# Designing a minibinder against a Clostridium MerR-type protein

The target is an HTH merR-type domain-containing protein from Clostridium.

Target sequence: MNIKAATEKTGLTKRAIKYYESEGLITPLKNIENNYREYTCQDVIKLNLIGALRAVDISIAQIKTVTSGNKSIPEVMRQALSRIDKDIDDLEKSRLIILNIIDKNLTDYDTAGEHIKLLRETLELSIGEKRL

Starting binder: SDEEEDEEAAQEAFDEFIAAASDLGDNEIALRRAIRALKADDDDDDDDDVEEYRRRDARVGYYRRRVRRANRRFIAKYDRFIDKLEKVERRRRS

Folding the sequences together gives this model.
């Protein structure tokens, strides 16, 4: 399939696909007659994997360990999931703290303290059970 | 007095905590903007501009790391503020 079809099937931009090619992560065939790139179903599968890993901030170098066979896909995906879950938990805690400050218009430590202590207790109940 | 020193420390810790919250919010906004720019698909764009994509990709990574740093600092300032506030409240009850 051509690059336009590959963008449609993967949800990646043409720039993203060409960047991954330039990094050696995919090597599409070229039609000898017109020099257009042809993407196979395996290329689309690789592009979907690369896109998913990049979305969770896995470096190009780490992705190369997968495409070279040094690490399995489940190994890398489990590591990414664990980091993402921790980042989400930390950011949700911070988001709830910030929203409480905004909602209560807290401007000094006496007024803020009562609301923030209650919020902290709520966060520990909501998040702490996920800790082991 | 010891009471006034504890109250001043609690106010200072609160101010630092609020500043950390603002910094975290600013970095979250910057990260969202960087992600939108990376995913932008403009019909007038040069299809071979790999270098522009590389720069946008690096910027997303940069702001992800800044958000993590800002979030850790925010949580630390929150914990410090709570410690100072509890000291003030303990003194008021005695």
């Amino acid at each position: 399939m051509n690059i336009k079809a590959a963008t449609e099937k993967t949800g990646l931009t043409k720039r993203a696909i060409k960047y991954y090619e330039s990094e050696g992560l995919i090597t599409p065939l070229k039609n000898i007659e017109n020099n257009y790139r042809e993407y196979t179903c395996q290329d689309v599968i690789k592009l979907n994997l690369i896109g998913a890993l990049r979305a969770v901030d896995i470096s190009i170098a780490q992705i190369k360990t997968v495409t070279s066979g040094n690490k399995s896909i489940p190994e890398v995906m489990r590591q990414a999931l664990s980091r993402i879950d921790k980042d989400i938990d930390d950011l949700e805690k911070s988001r709830l703290i910030i929203l409480n400050i905004i909602d209560k218009n807290l401007t000094d430590y006496d007024t803020a303290g009562e609301h923030i202590k209650l919020l902290r207790e709520t966060l520990e109940l909501s998040i702490g059970e996920k800790r082991l | 007095s010891d009471e006034e020193e504890d109250e001043e420390a609690a106010q200072e810790a609160f101010d630092e905590f609020i500043a950390a919250a603002s910094d975290l919010g600013d970095n979250e906004i910057a990260l969202r903007r960087a992600i939108r720019a990376l995913k932008a698909d403009d019909d007038d764009d040069d299809d071979d501009d790999v270098e522009e994509y590389r720069r946008r990709d690096a910027r997303v990574g940069y702001y992800r790391r800044r958000v993590r740093r800002a979030n850790r600092r925010f949580i630390a300032k929150y914990d410090r503020f709570i410690d100072k506030l509890e000291k003030v409240e303990r003194r008021r009850r005695s």

All structures and outcomes here are computational predictions, not laboratory measurements.

## Variant 1

Q: On binder helix 2, R64 rests against target D57, and R92 forms a salt bridge with target D110. How does R64W/R92M compare with the starting design, the first incumbent?

A: It scores below the incumbent and is dropped. No reliable binding arrangement emerges. Losing positive charges beside acidic target residues may be responsible, but neither substitution can be blamed individually.

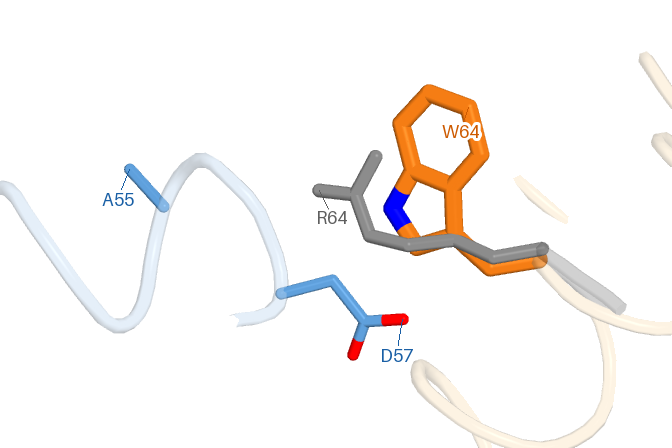
R64W near target A55 and D57, with the old side chain gray, the new one orange and target residues blue. Each close-up shows one of several predicted models, with close polar atoms joined by dashes; the text follows the consensus of the predictions, so the two can differ.

## Variant 2

Q: What if R64Q alone replaces the arginine beside target D57?

A: The score is essentially unchanged, so R64 stays. Q64 hydrogen-bonds to target R131, and the binder shifts, bringing its I18 to target H115 and its E28 to target T122 and S126. These gains may offset losing the arginine.

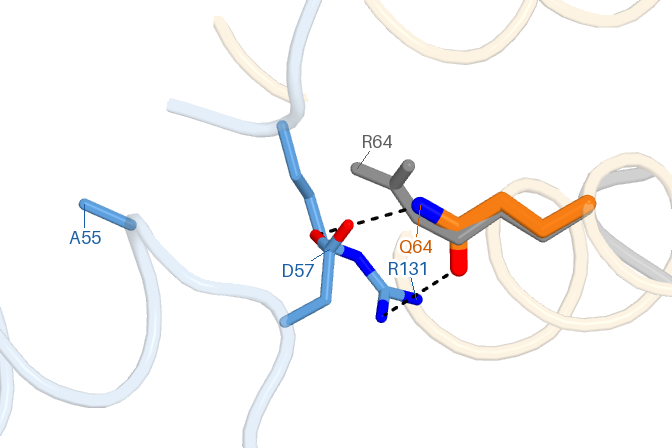
R64Q with target A55, D57 and R131.

## Variant 3

Q: Binder loop residue D47 grazes target K18, while F81 on helix 2 lies against target Y109 and I116. What does D47Q/F81A do?

A: It is predicted to be tolerated, without displacing the incumbent. Neither new residue keeps a steady contact. Neighbors may compensate: binder Y78 reaches target L119, and binder I82 and E86 engage target R120.

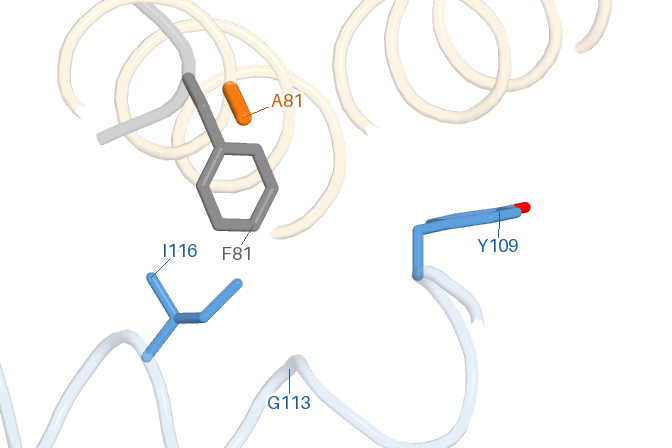
F81A with target Y109, G113 and I116.

## Variant 4

Q: R56 on binder helix 2 sits close to target R15. What is the effect of R56D?

A: The predicted effect is positive, and this variant becomes the incumbent. D56 forms a salt bridge with target R15. Turning repulsion into attraction probably explains the gain, even though binder V50 loses contact with target Y19.

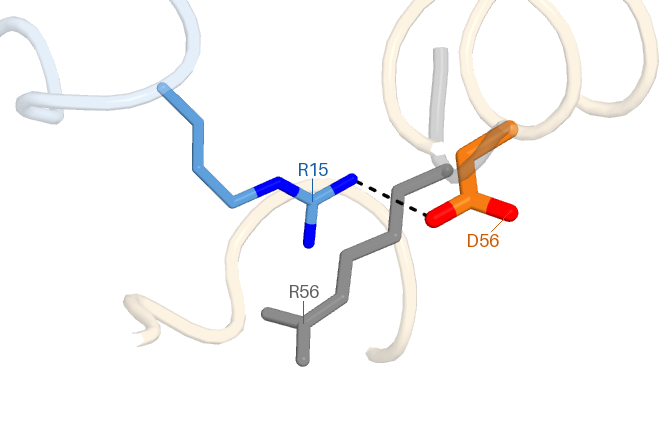
R56D beside target R15.

## Variant 5

Q: Binder loop residue D43 brushes target K14, and Y53 on helix 2 covers target R15, A16 and Y19. How does D43Y/Y53I fare?

A: It is inferior by the score and is discarded. Y43 finds no stable partner, and I53 keeps target R15 and Y19 but loses A16. The binder shifts, and its V50 leaves target K18. Isoleucine may cover this patch less well than an aromatic ring, though D43Y could also contribute.

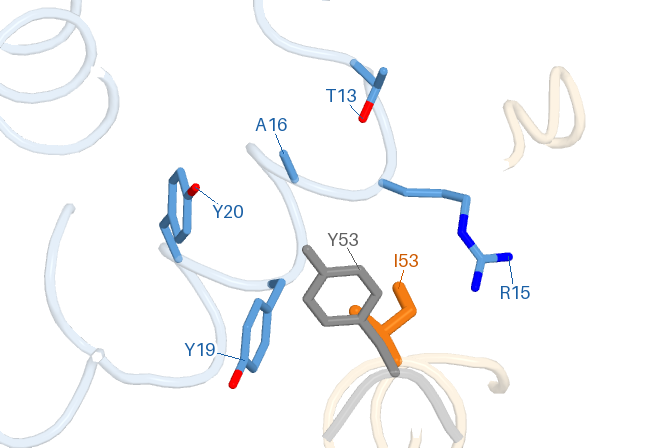
Y53I with target T13, R15, A16, Y19 and Y20.

## Variant 6

Q: In the incumbent, binder R92, near the end of helix 2, has no lasting target contact. What follows from R92L?

A: The predicted effect is neutral, and R92 remains. The binder repositions, but L92 also lacks a partner, suggesting that this position contributes little in this background.

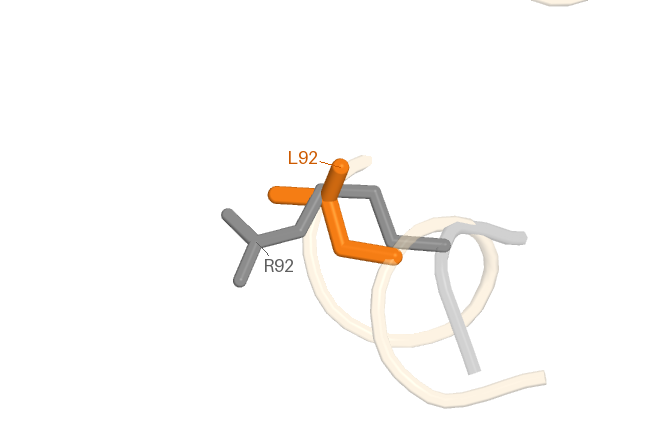
R92L, with the old binder overlaid on the new pose and no target residue near enough to draw.

## Variant 7

Q: Binder loop residue D46 lightly touches target K18. Does D46N change the prediction?

A: It scores about level with the incumbent and is not kept. N46 has no steady partner, but binder D49, V50 and N71 gain contacts with target R15, Y19 and the D90 backbone, respectively. The original contact was probably too marginal to matter much.

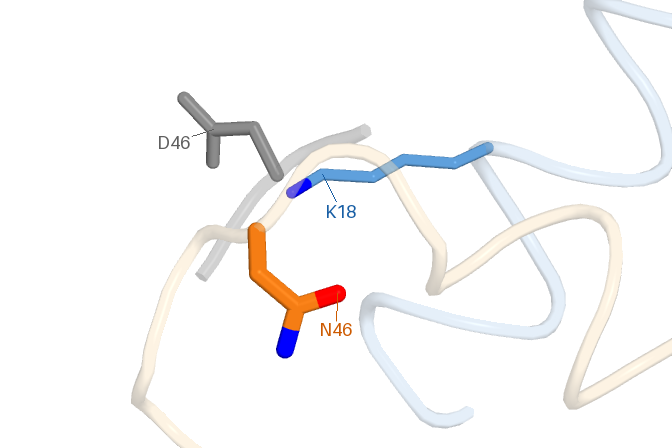
D46N near target K18.

## Variant 8

Q: E7 on binder helix 1 has no persistent contact, while F74 on helix 2 meets target S94 and I97. How does E7D/F74L compare?

A: The pair is predicted to be tolerated, and the incumbent stands. D7 hydrogen-bonds to target Y109, and L74 contacts target S94, I97 and I98. Leucine seems able to cover this largely nonpolar patch, at least alongside E7D.

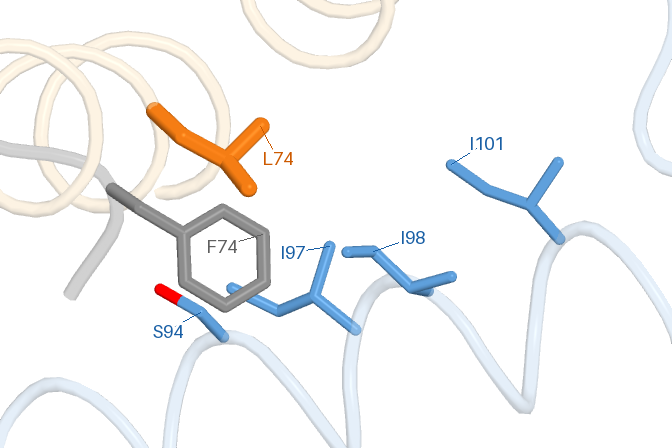
F74L with target S94, I97, I98 and I101.

## Variant 9

Q: On binder helix 1, Q11 lacks a steady partner and F14 leans on target H115 and I116. What happens with Q11E/F14Q?

A: The score hardly moves, and neither substitution is retained. The binder settles differently, with neither new residue consistently touching the target. The contacts do not explain why losing the ring costs so little.

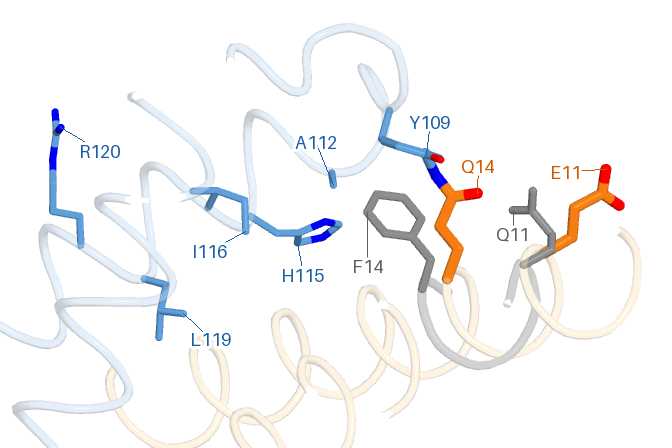
Q11E/F14Q with target residues including Y109, H115 and I116.

## Variant 10

Q: Binder F14 contacts target H115 and I116, and binder D56 pairs with target R15. What is predicted for F14W/D56L?

A: It scores far above the incumbent and takes its place. W14 lies along target loop residues L106, T107 and D108 and the adjoining Y109, while L56 only skims target R15. Binder D49 and V50 gain contacts with target R15 and Y19, respectively, and binder Y78 hydrogen-bonds to the backbone of target L119.

Tryptophan's broad ring plausibly suits the loop surface, and leucine gives up the salt bridge without restoring the original repulsion. Neither substitution is tested alone, so the credit belongs to the pair.

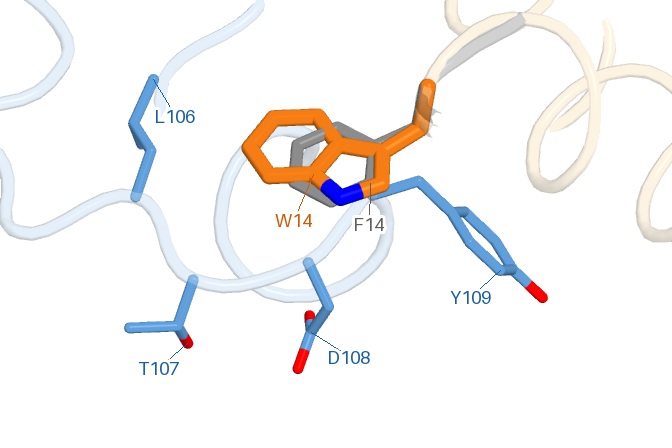
F14W with target L106, T107, D108 and Y109, the old binder overlaid on the new pose.

## Variant 11

Q: Binder E7 now just reaches target Y109, and E89 on helix 2 sits against target G113 and I116. How does E7A/E89V perform?

A: It is predicted to impair binding severely and is rejected. A7 still grazes target Y109, while V89 only brushes target K117 and R120. Despite gains elsewhere, binder Y78 loses target L119, including the backbone hydrogen bond, and L123. Short, branched valine may seat helix 2 differently, although E7A could share the blame.

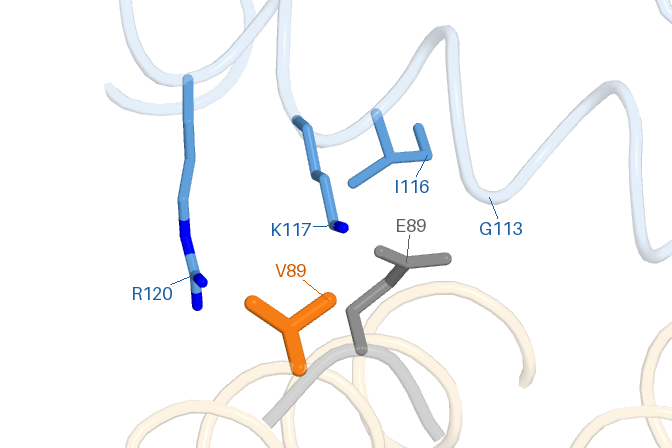
E89V with target G113, I116, K117 and R120.

## Variant 12

Q: Y78 on binder helix 2 nestles among target I97, L119, T122 and L123, hydrogen-bonding to N100 and the L119 backbone. What does Y78F do?

A: It is predicted to be damaging, so tyrosine stays. F78 retains only target I97 and L123, and binder I82 loses target I116. Since only the hydroxyl is removed, its hydrogen bonds probably help hold the ring in place.

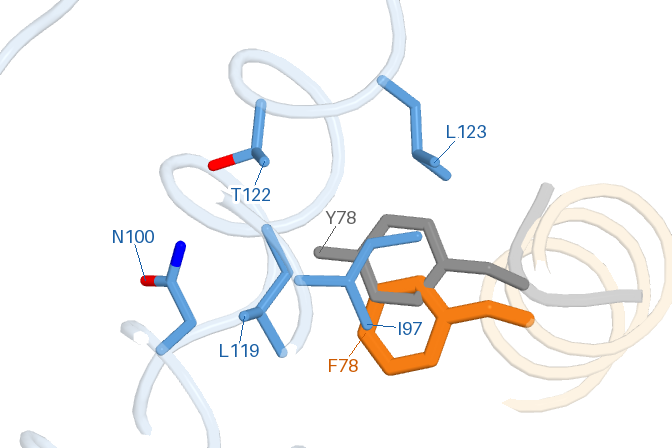
Y78F with target I97, N100, L119, T122 and L123.

## Variant 13

Q: D79 on binder helix 2 forms a salt bridge with target R120 and touches target L123. How does D79E compare?

A: It roughly ties with the incumbent, which remains. E79 keeps target L123 but loses the bridge, while the backbone of binder L38 gains a hydrogen bond to target R15. The bridge may be dispensable because binder D83 and E86 also pair with target R120.

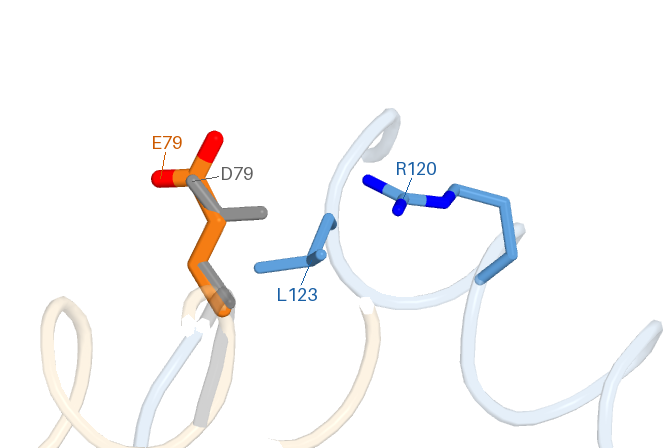
D79E with target R120 and L123.

## Variant 14

Q: K39 on binder helix 1 makes glancing contact with target T13. What comes of K39Q?

A: The predicted effect is negligible, and K39 stays. Q39 touches target T13 just as lightly, so charge probably matters little here.

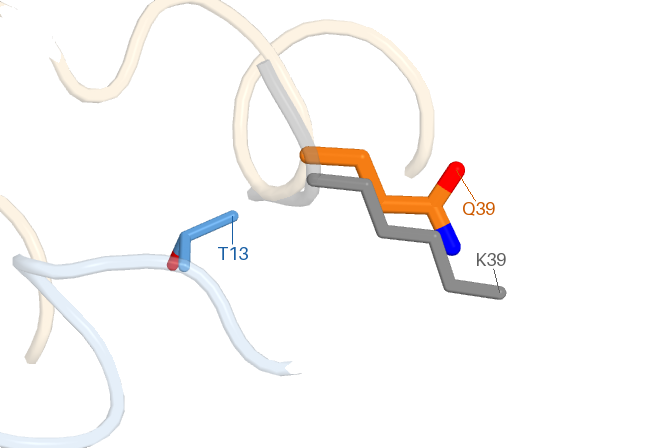
K39Q near target T13.

## Variant 15

Q: Binder Y78 hydrogen-bonds to target N100 and L119, and I82, a helical turn away, contacts target I116, L119, R120 and L123. How does Y78F/I82V fare?

A: It scores below the incumbent and is set aside. F78 touches target I97, L119 and L123 without hydrogen bonds, and the smaller V82 loses target I116 and L119. Binder W14 gains a hydrogen bond to the target T107 backbone, apparently too little to compensate. Y78F is unfavorable alone, so the cost of I82V remains uncertain.

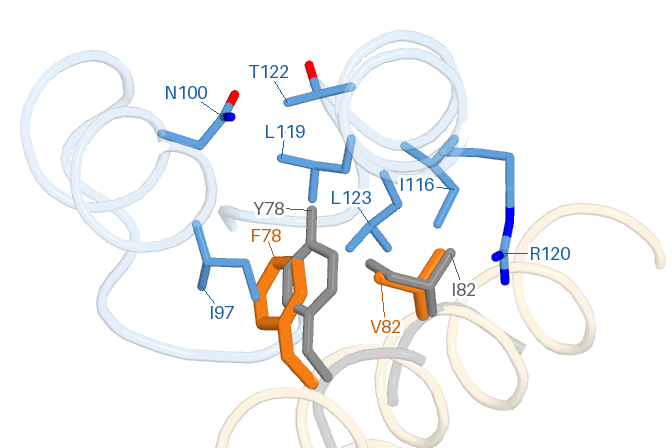
Y78F/I82V with target residues including N100, I116, L119 and L123.

## Variant 16

Q: The backbone of binder loop residue A40 hydrogen-bonds to target R15, and binder E89 meets target G113 and I116. What is the effect of A40R/E89Q?

A: It is predicted to be tolerated but is not adopted. R40 preserves the backbone bond, which needs no particular side chain. Q89 keeps target G113, while binder D49 loses its salt bridge to target K18. Negative charge at binder position 89 thus appears unnecessary.

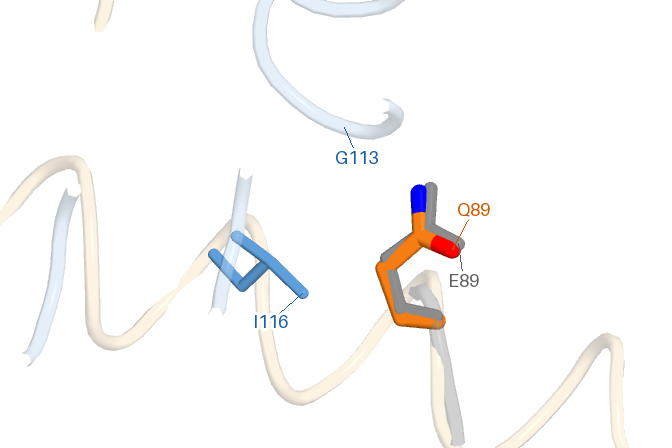
E89Q with target G113 and I116.

## The resulting design

The best design is variant 10, which differs from the start by F14W/R56L and scores far above it, with a confidently predicted interface.

Final binder: SDEEEDEEAAQEAWDEFIAAASDLGDNEIALRRAIRALKADDDDDDDDDVEEYRRLDARVGYYRRRVRRANRRFIAKYDRFIDKLEKVERRRRS

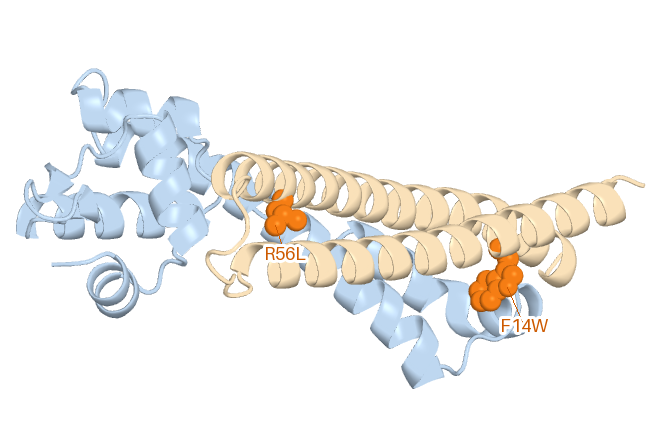
The final complex, with the target pale blue, the binder pale orange and side chains that differ from the start as orange spheres.

## What this target wants

The predictions favor a nonpolar binder face, with F17, F74, F81, I82 and L85 covering the target surface around I97, Y109 and I116. Tyrosine at binder position 78 has the clearest individual support, offering both a ring and a hydrogen-bonding hydroxyl. Tryptophan at 14, against the target's L106–Y109 stretch, is favored together with leucine at 56, where aspartate also scores above arginine.

Around this core, the modelled binder places Y53 against target R15 and Y19, acidic residues near target K14, R15, K18 and R120, and arginines near target D57, D87 and D110. Several charged positions tolerate individual changes.

The predictions disfavor arginine at binder position 56 and phenylalanine at 78, along with the pairs R64W/R92M, D43Y/Y53I and, most strongly, E7A/E89V.